Target, a DUF6894 domain-containing protein from Bosea sp. PAMC 26642: MPRFFFTTHDSSSVDIDDEGLDFPNERAAKNAAQRALVDIADEHLPDGERADFKVEVENADHAKIYDASLRFEAREPGQTAEDNDRALDEAADRIAAALKGMR

Starting antibody Fv: VH: QVQLVESGGGVVQPGRSLRLSCAASGFTISGKAMHWVRQAPGKGLEWVAIIRNKRNLKYYADSVKGRFTISRDNSKNTLHLQMNSLRAEDTAIYYCARLRFAFSGSPSREDYYVWGQGTTVTVSS VL: QSVLTQPPSVSEAPRQRVTISCSGSSSNTEDLFINWYQQFPGKAPKLLIYYDINRLSGVSDRFSGSKSGTSASLAISGLQSEDEAYYYCAASGNGGRSYVFGGGTKLTVL

A model of the two together, with the target as the first chain:
């Protein structure tokens, strides 16, 4: 039974899978990655903000065979120009924080 | 150590109410999918309710919908089941459980598949 | 709600192999991941197999899961008297809005 390794990312952390899970083929491993991505997002979705989630799949030779990602973004309609400027400043701050979290 | 401990079971008359609690330790229940599952004497496992995500979306089995309410107190890390208009067929052992599985936390870690030992509810005249 | 169908009982002699089936309804059954639980009388269920085929750490390699199309199976080899229990298949249902158990299978070791 082939073994696959799943590395997951959210905006604040990376979880590297050094044990692996057995699946009958790559299609099954990809389906599991998609399911886990939705489950991680469901549990970790921030209130009213932006988030990025990702699952990477490696085979037993540690070759990457798949990745999948979800990007959550929430906006309220009818924002003013001042609100838009503030949002841009906050997005820049979030990008900087996310890059730190990926290290 | 990851643990779920139920309480609040007892013997009640039909039509009465009972409130079950489930204290979680070793992991935080906020945002996580948490379940109630019951088992009537001599019968199989029956899923009852789920509460999930940080918005506390709630879903119920048809057999309890409108009568039972799942909730949680994140500050006390405690899950609840409010059971109203109890019937004889609600007689069961009630388990709280974490049944949801994210493979990033290896399933060999107990916090992804954990059951309490159950609390018994008996509804009889 | 999705339905997972199991035989009500199976039996087999010691040291032999037994298989317990689990068949799903047609609604997205190929994409379901099946978990298998063991339950002794008076005890909470114990997870054996997850993601169709993966054994939980500490579970004997005499237990194995498999899945073909819409049907899943739990196999137990080298049967021992302590394997007498109820066995349940289970999966998330309705896009994560519910959870579904099979009806359970009583294993008797003859």
């Amino acid at each position: 039974m082939p073994r696959f390794f799943f590395t997951t990312h959210d905006s604040s952390s990376v979880d590297i899978d050094d044990e692996g899970l057995d699946f009958p083929n790559e299609r099954a491993a990809k389906n599991a990655a998609q399911r886990a991505l939705v489950d991680i997002a469901d549990e970790h979705l921030p209130d009213g903000e932006r988030a990025d989630f990702k699952v990477e799949v490696e085979n037993a030779d540690h070759a990457k065979i798949y990745d999948a990602s979800l990007r959550f973004e929430a906006r309220e309609p009818g924002q003013t120009a001042e609100d838009n400027d503030r949002a841009l400043d906050e997005a820049a701050d979030r990008i900087a924080a996310a890059l730190k979290g990926m290290r | 150590q990851v643990q779920l401990v139920e309480s609040g079971g007892g013997v009640v008359q039909p039509g009465r109410s009972l409130r079950l609690s489930c204290a979680a330790s070793g992991f935080t229940i906020s945002g996580k999918a948490m379940h109630w599952v019951r088992q009537a004497p001599g019968k199989g496992l029956e899923w009852v309710a789920i509460i999930r995500n940080k918005r506390n979306l709630k879903y119920y089995a048809d057999s309890v919908k409108g009568r039972f309410t799942i909730s949680r107190d994140n500050s006390k890390n405690t899950l609840h089941l409010q059971m109203n208009s109890l019937r004889a067929e609600d007689t069961a052992i009630y388990y709280c459980a974490r049944l949801r599985f994210a493979f990033s936390g290896s399933p060999s870690r107990e916090d992804y598949y954990v059951w309490g030992q159950g609390t018994t509810v008996t509804v009889s005249s | 709600q999705s339905v997972l169908t199991q035989p009500p009982s199976v039996s087999e002699a010691p040291r032999q192999r037994v298989t317990i089936s689990c068949s799903g309804s047609s609604s997205n059954t190929e994409d379901l991941f099946i978990n298998w639980y063991q339950q002794f009388p008076g005890k909470a269920p114990k997870l054996l197999i997850y993601y169709d085929i993966n054994r939980l750490s500490g579970v004997s390699d005499r237990f194995s899961g498999s899945k073909s199309g819409t049907s899943a199976s739990l196999a137990i080899s080298g049967l021992q008297s302590e394997d007498e229990a109820y066995y349940y298949c289970a999966a998330s249902g309705n896009g994560g809005r519910s959870y579904v158990f099979g009806g359970g299978t009583k294993l008797t070791v003859l």

The site combines a helical face, acidic at Asp39, Asp42 and Glu43, with a loop running from Glu19 to Phe23. Between them lies a hydrophobic patch of Phe6, Leu21, Ala32 and Ala36. Antibody residues are labelled HC (heavy chain) or LC (light chain), unlabelled residues are the target's, and numbering is sequential along each chain. All structures and effects come from computational prediction, not measurement. Each round is compared with the baseline, the best design up to that point.

Round 1 combines HC G31K with LC F33L/S92Y and is predicted to bind far more weakly. In the baseline, LC Phe33 in CDR-L1 lies against Asn31, Ala32 and Arg35, and LC Ser92 hydrogen-bonds to Arg35. The variant cannot be placed reliably, so the cause is unclear.

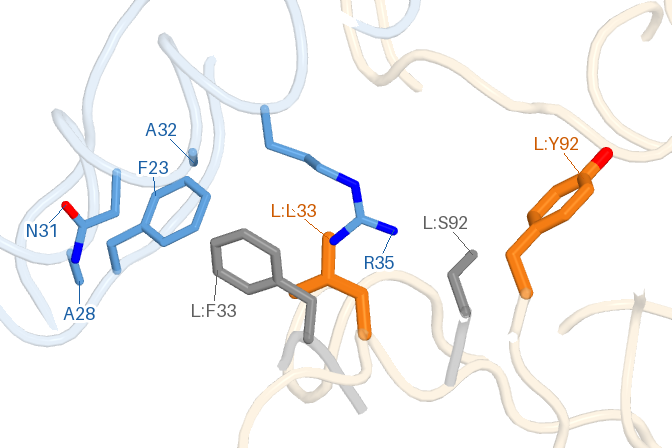
LC F33L/S92Y near Asn31, Ala32 and Arg35, with old side chains gray, new ones orange and target residues blue. The close-ups each come from a single predicted structure, whose polar contacts are dashed; the text goes by what most predictions agree on, which may be fewer bonds.

With HC K32R/N53S/F103L and LC Y51M in round 2, computed binding goes down. HC Leu103 and LC Met51 keep hydrophobic contacts, but HC Arg32 only grazes Glu43, and the shorter HC Ser53 loses the hydrogen bond to Asp42. A looser hold on the acidic helix may be responsible.

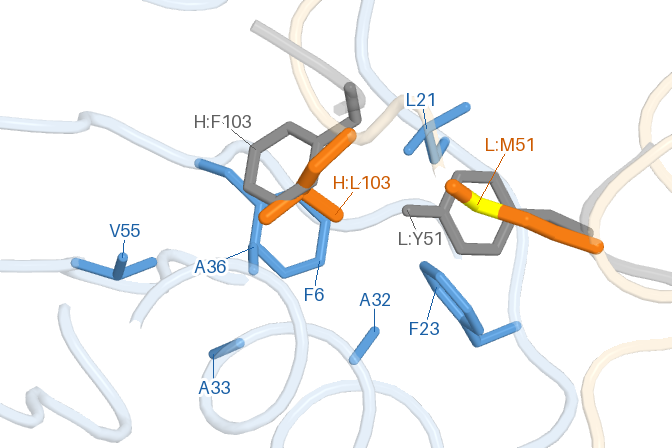
HC F103L and LC Y51M near Phe6, Leu21 and Phe23, with the old binder overlaid on the new pose.

Round 3, HC A33K/R100Y/S108D, leaves predicted affinity about level. The pose shifts, and HC Lys33 in CDR-H1 forms a salt bridge with Asp39. HC Tyr100 touches Asp39 and Glu43 but lacks the arginine's salt bridges to them, so gain and loss may cancel. The baseline stays.

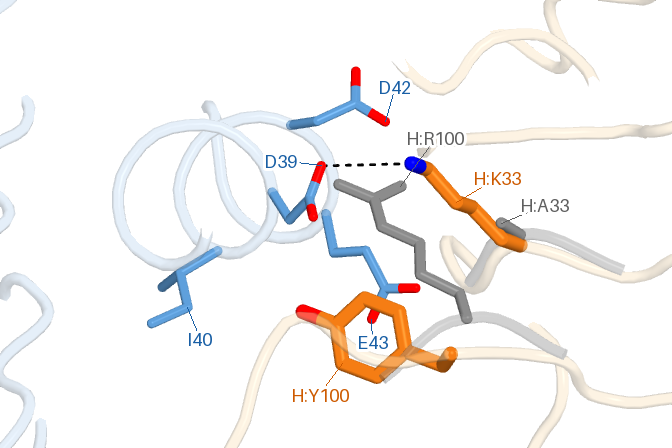
HC A33K/R100Y near Asp39 and Glu43, with the old binder superimposed on the new pose.

In round 4, HC A33K/R100E/F103L with LC R97K is predicted to boost binding and becomes the baseline. HC Lys33 again pairs with Asp39, while HC Glu100 makes no lasting contact. In the shifted pose, HC Lys32 replaces HC Arg98 as the salt-bridge partner of Glu43, and HC Arg109 pairs with Glu19. HC Leu103 in CDR-H3 trades Thr8 for Ala32. The new charge pairing and hydrophobic fit could both contribute.

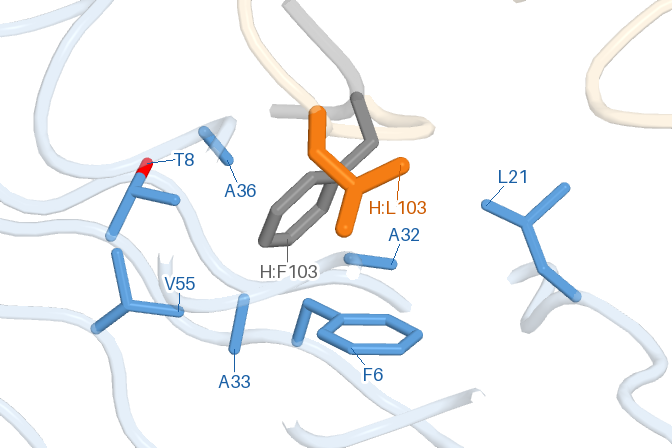
HC F103L among Phe6, Thr8, Leu21, Ala32 and Ala36.

Round 5 brings HC A102V and LC I53V/N94D, and predicted affinity increases. HC Val102 reaches Asp39 and Ile40, where alanine had no stable contact, and this extra packing may explain the gain. LC Val53 keeps Met1 and Asp22 but loses Phe23, and LC Asp94 stays off the target. All three are carried forward.

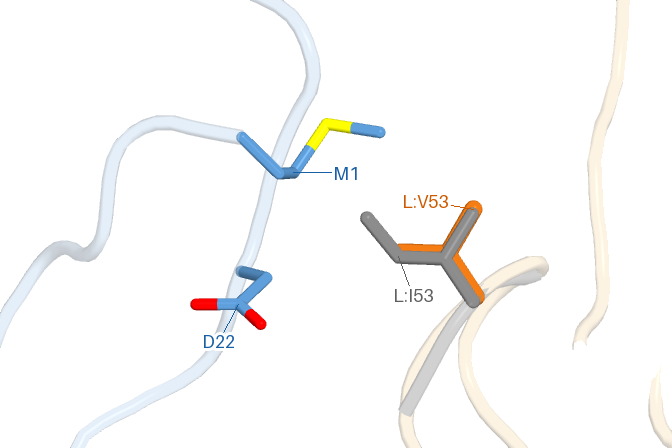
LC I53V beside Met1 and Asp22, with the old binder overlaid on the new pose.

HC V102P/L103F/R109H, in round 6, is computed to be unfavorable. HC Pro102 gives up the valine's packing, and HC Phe103 regains Thr8. HC His109 hydrogen-bonds to Glu19 but lacks the arginine's salt bridges to Asp17 and Glu19. Any of these changes could matter.

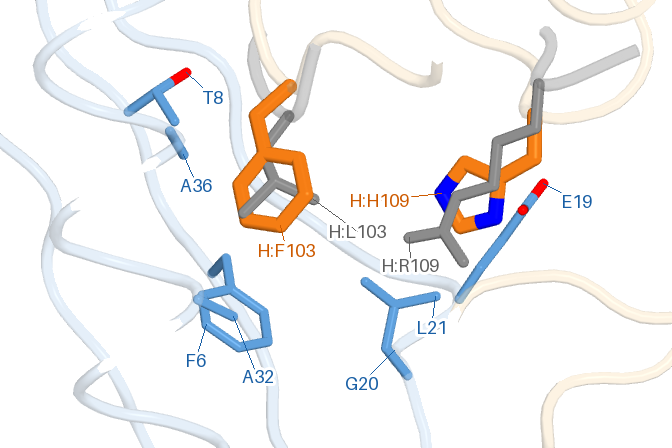
HC L103F/R109H near Phe6, Glu19 and Leu21.

For round 7, HC L103H with LC D31S/F33Y/N54R, computed binding falls steeply. No dependable pose emerges. Polar histidine may suit the hydrophobic patch poorly, but the round also alters the LC Phe33 ring beside Arg35 and replaces LC Asn54, which bonds to the Asp22 backbone.

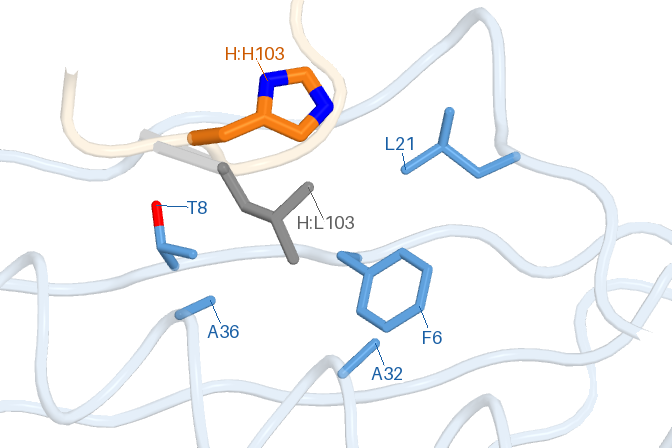
HC L103H near Phe6, Leu21 and Ala36.

Round 8 tests HC N53A/R55F/R109E with LC N54S and is predicted to diminish binding greatly. The pose is again uncertain. Alanine cannot keep the HC Asn53 hydrogen bond to Asp42, nor phenylalanine the HC Arg55 salt bridge to Asp85. HC Glu109 could also be repelled by Asp17 and Glu19.

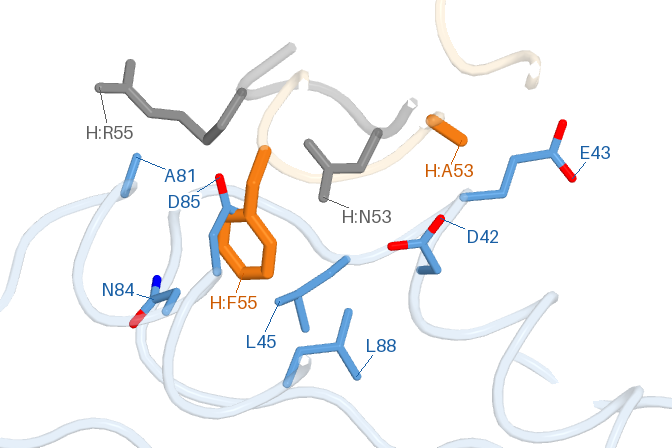
HC N53A/R55F near Asp42 and Asp85, with the variant laid over the earlier design's pose.

Round 9, HC L99F/R109L with LC Y51I/L56P, is predicted to bind more tightly and becomes the baseline. Much contact is lost: HC Leu109 abandons the arginine's salt bridges, HC Val102 leaves Asp39 and Ile40, and LC Ile51 keeps Phe23 but not Leu21. HC Glu100 also approaches the like-charged Glu43. However, HC Phe101 now settles against Ala32 and Arg35. HC Phe99 and LC Pro56 make no steady contact, so they may act by reshaping their loops, though the contacts do not fully explain the gain.

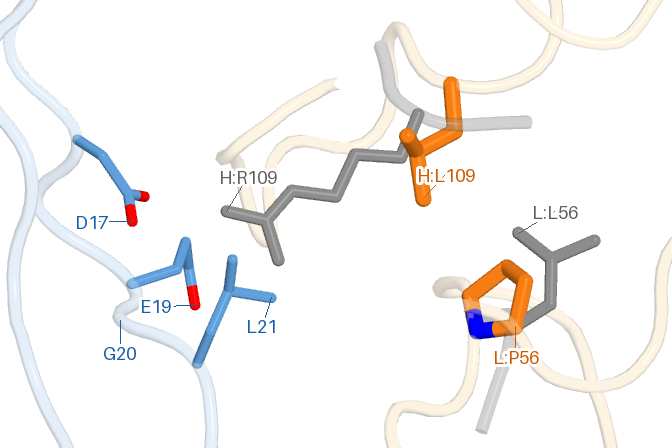
HC R109L and LC L56P, shown with Asp17, Glu19 and Leu21.

With HC N53I/E100G/V102A in round 10, predicted affinity decreases sharply. HC Ile53 touches Asp42 and Glu43 but has no side-chain hydrogen bond to offer, and HC Lys32 loses its salt bridge to Glu43. These losses seem to outweigh removing the like charge at HC position 100.

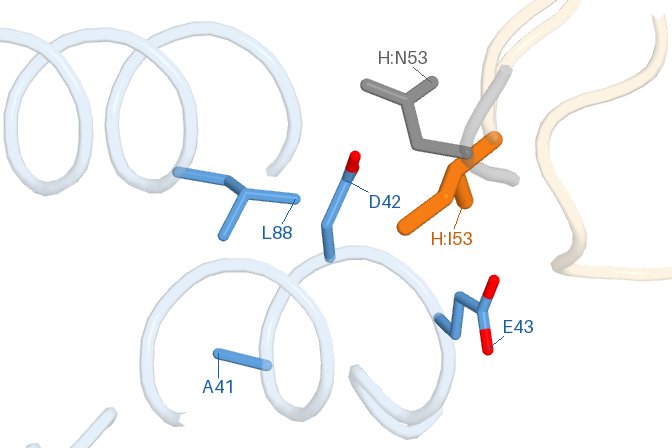
HC N53I beside Asp42 and Glu43, with the old binder superimposed on the new pose.

Round 11 restores three starting residues through HC K33A/L103F and LC I51Y, and is computed to be highly unfavorable. The complex cannot be modelled with confidence. Alanine cannot form the HC Lys33 salt bridge to Asp39, and the arginine that originally paired there is already gone, which may matter.

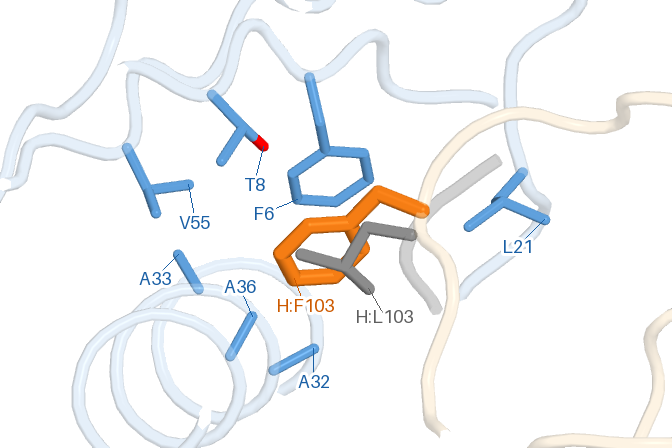
HC L103F near Phe6, Leu21 and Ala36, with the variant laid over the earlier design's pose.

In round 12, HC E100A/F101Y/V102P with LC N54Q is predicted to bind much more weakly. HC Tyr101 adds a hydrogen bond to the Ala32 backbone, and LC Gln54 preserves the one to Asp22. But LC Val53 leaves Asp22, and Glu43 switches from HC Lys32 back to HC Arg98. As in round 10, replacing HC Glu100 accompanies loss of the lysine's bridge, so the glutamate may help position it.

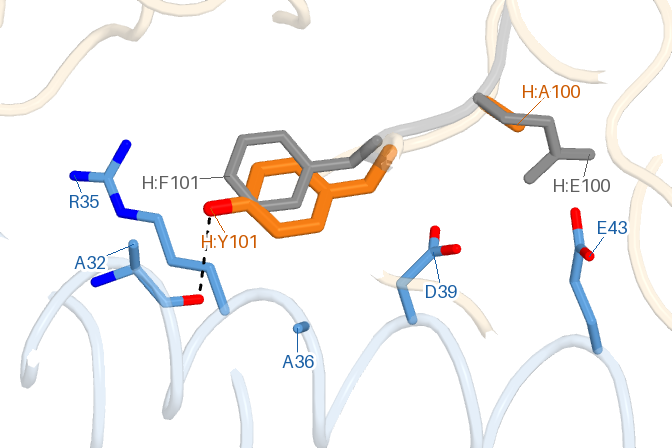
HC E100A/F101Y near Ala32, Asp39 and Glu43, with the old binder overlaid on the new pose.

Round 13 pairs HC V102P/L103F with LC V53I/N54Q, and computed binding drops substantially. Where leucine met Phe6, Leu21, Ala32 and Ala36, HC Phe103 only brushes Ala36, and LC Tyr50 loses Leu21. LC Ile53 adds Met1, but the hydrophobic patch is largely uncovered, a likely cost.

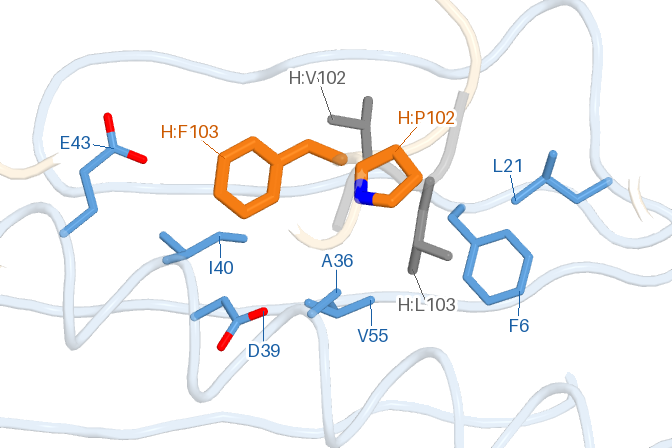
HC V102P/L103F near Phe6, Leu21 and Ala36.

HC G31N/N53D/S104N/G105A, in round 14, is predicted to diminish binding. HC Asn31 and HC Asn104 add hydrogen bonds to the Glu43 backbone and to Asp15 and the Ile16 backbone, respectively. Yet HC Asp53 turns the hydrogen bond with Asp42 into a like-charge encounter, and HC Ala105 loses the glycine's backbone bond to Asp17. The additions apparently fail to compensate.

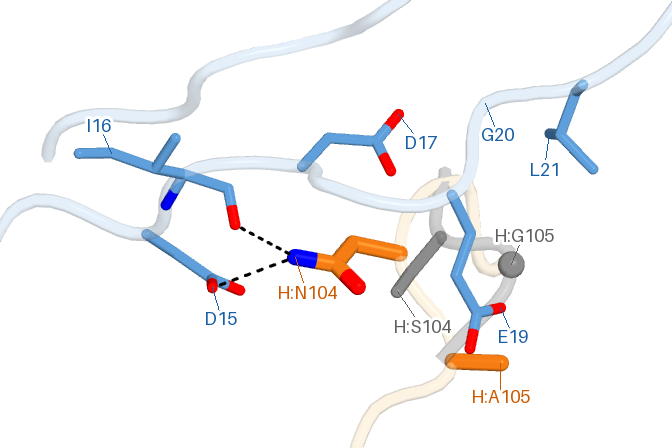
HC S104N/G105A beside Asp15, Ile16 and Asp17.

For round 15, HC L103F with LC I51Y/N54Q, predicted affinity decreases markedly. HC Phe103 keeps Ala36 but exchanges Phe6, Leu21 and Ala32 for Thr8 and Val55. LC Tyr51 meets Leu21 instead of Phe23, while LC Tyr50 loses Leu21. The bulkier rings may disturb the fit around that residue.

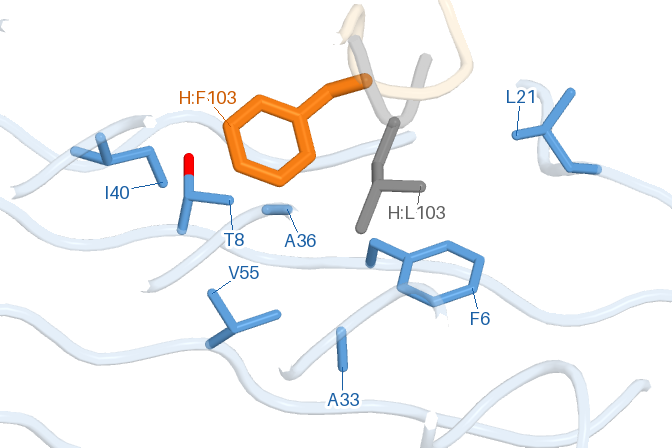
HC L103F among Phe6, Thr8, Ala36 and Val55.

Round 16, HC K33Y/N53K/L103F with LC Y50V, is computed to be strongly unfavorable. No trustworthy pose is found. The mutations replace the baseline's partners for Asp39, Asp42 and Leu21 together, so their effects cannot be separated.

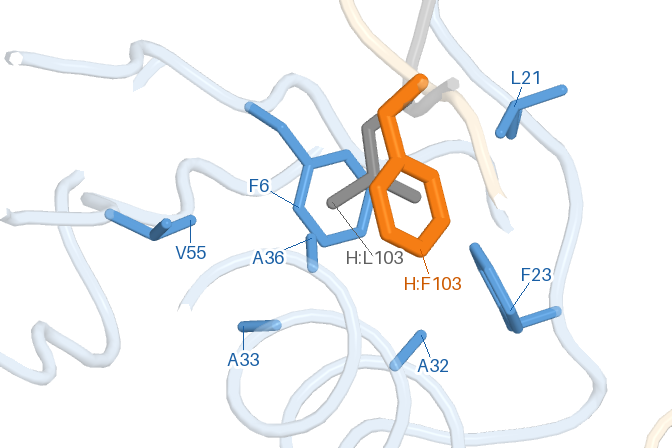
HC L103F near Phe6, Leu21 and Ala32.

With HC R52I/F101Y and LC F33G in round 17, computed binding goes down a long way. HC position 52 stays marginal, and HC Tyr101 keeps the phenylalanine's contacts. LC Gly33 loses the ring's packing against Asn31, Ala32 and Arg35, the likeliest cause despite new salt bridges from HC Lys54 and HC Arg55.

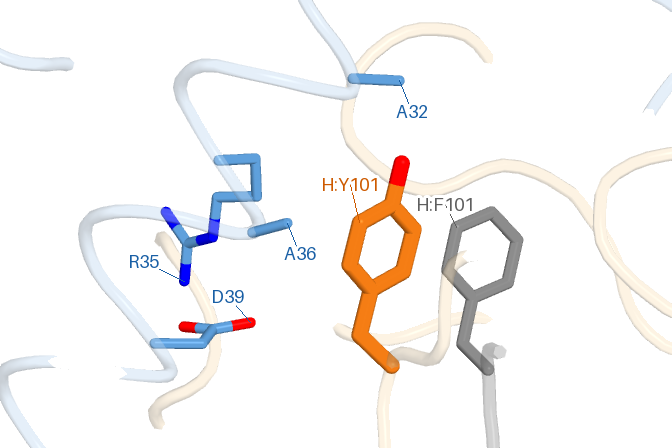
HC F101Y beside Ala32, Arg35 and Ala36.

The best design is that of round 9, carrying HC A33K/L99F/R100E/A102V/F103L/R109L and LC Y51I/I53V/L56P/N94D/R97K. Its interface is modelled confidently, and it is predicted to bind far more tightly than the start.

Final sequence: VH: QVQLVESGGGVVQPGRSLRLSCAASGFTISGKKMHWVRQAPGKGLEWVAIIRNKRNLKYYADSVKGRFTISRDNSKNTLHLQMNSLRAEDTAIYYCARFEFVLSGSPSLEDYYVWGQGTTVTVSS VL: QSVLTQPPSVSEAPRQRVTISCSGSSSNTEDLFINWYQQFPGKAPKLLIYIDVNRPSGVSDRFSGSKSGTSASLAISGLQSEDEAYYYCAASGDGGKSYVFGGGTKLTVL

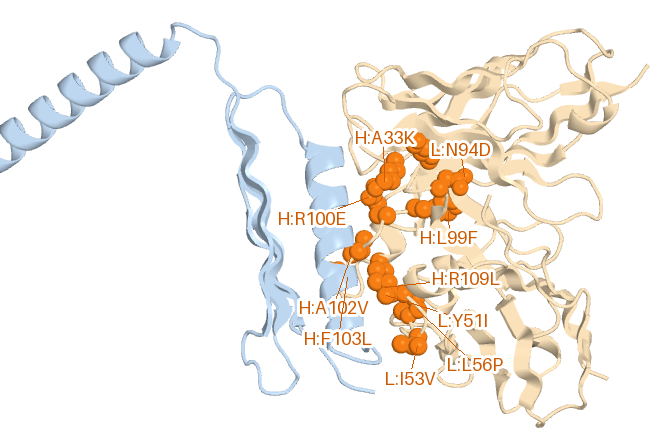
The final complex, with the target pale blue, the binder pale orange and side chains that differ from the start as orange spheres.

No mutation was tested alone, so the lessons rest on recurring patterns. Along the acidic helix, the predictions favor lysines at HC 32 and 33 for Glu43 and Asp39, and asparagine at HC 53 to hydrogen-bond with Asp42. They favor leucine at HC 103 in the hydrophobic patch, and phenylalanines at HC 101 and LC 33 against Ala32 and Arg35. On the target's loop, the preferred arrangement has LC Tyr50 on Leu21, LC Ile51 on Phe23 and LC Asn54 bonded to the Asp22 backbone. HC Gly105 adds a backbone bond to Asp17, while salt bridges from HC 109 appear dispensable.

The predictions argue against returning to phenylalanine at HC 103, placing proline at HC 102 or an acid at HC 53, and replacing HC Lys33, LC Phe33 or LC Asn54. They also favor keeping HC Glu100 despite its nearness to Glu43, since both rounds that removed it gave much weaker computed binding.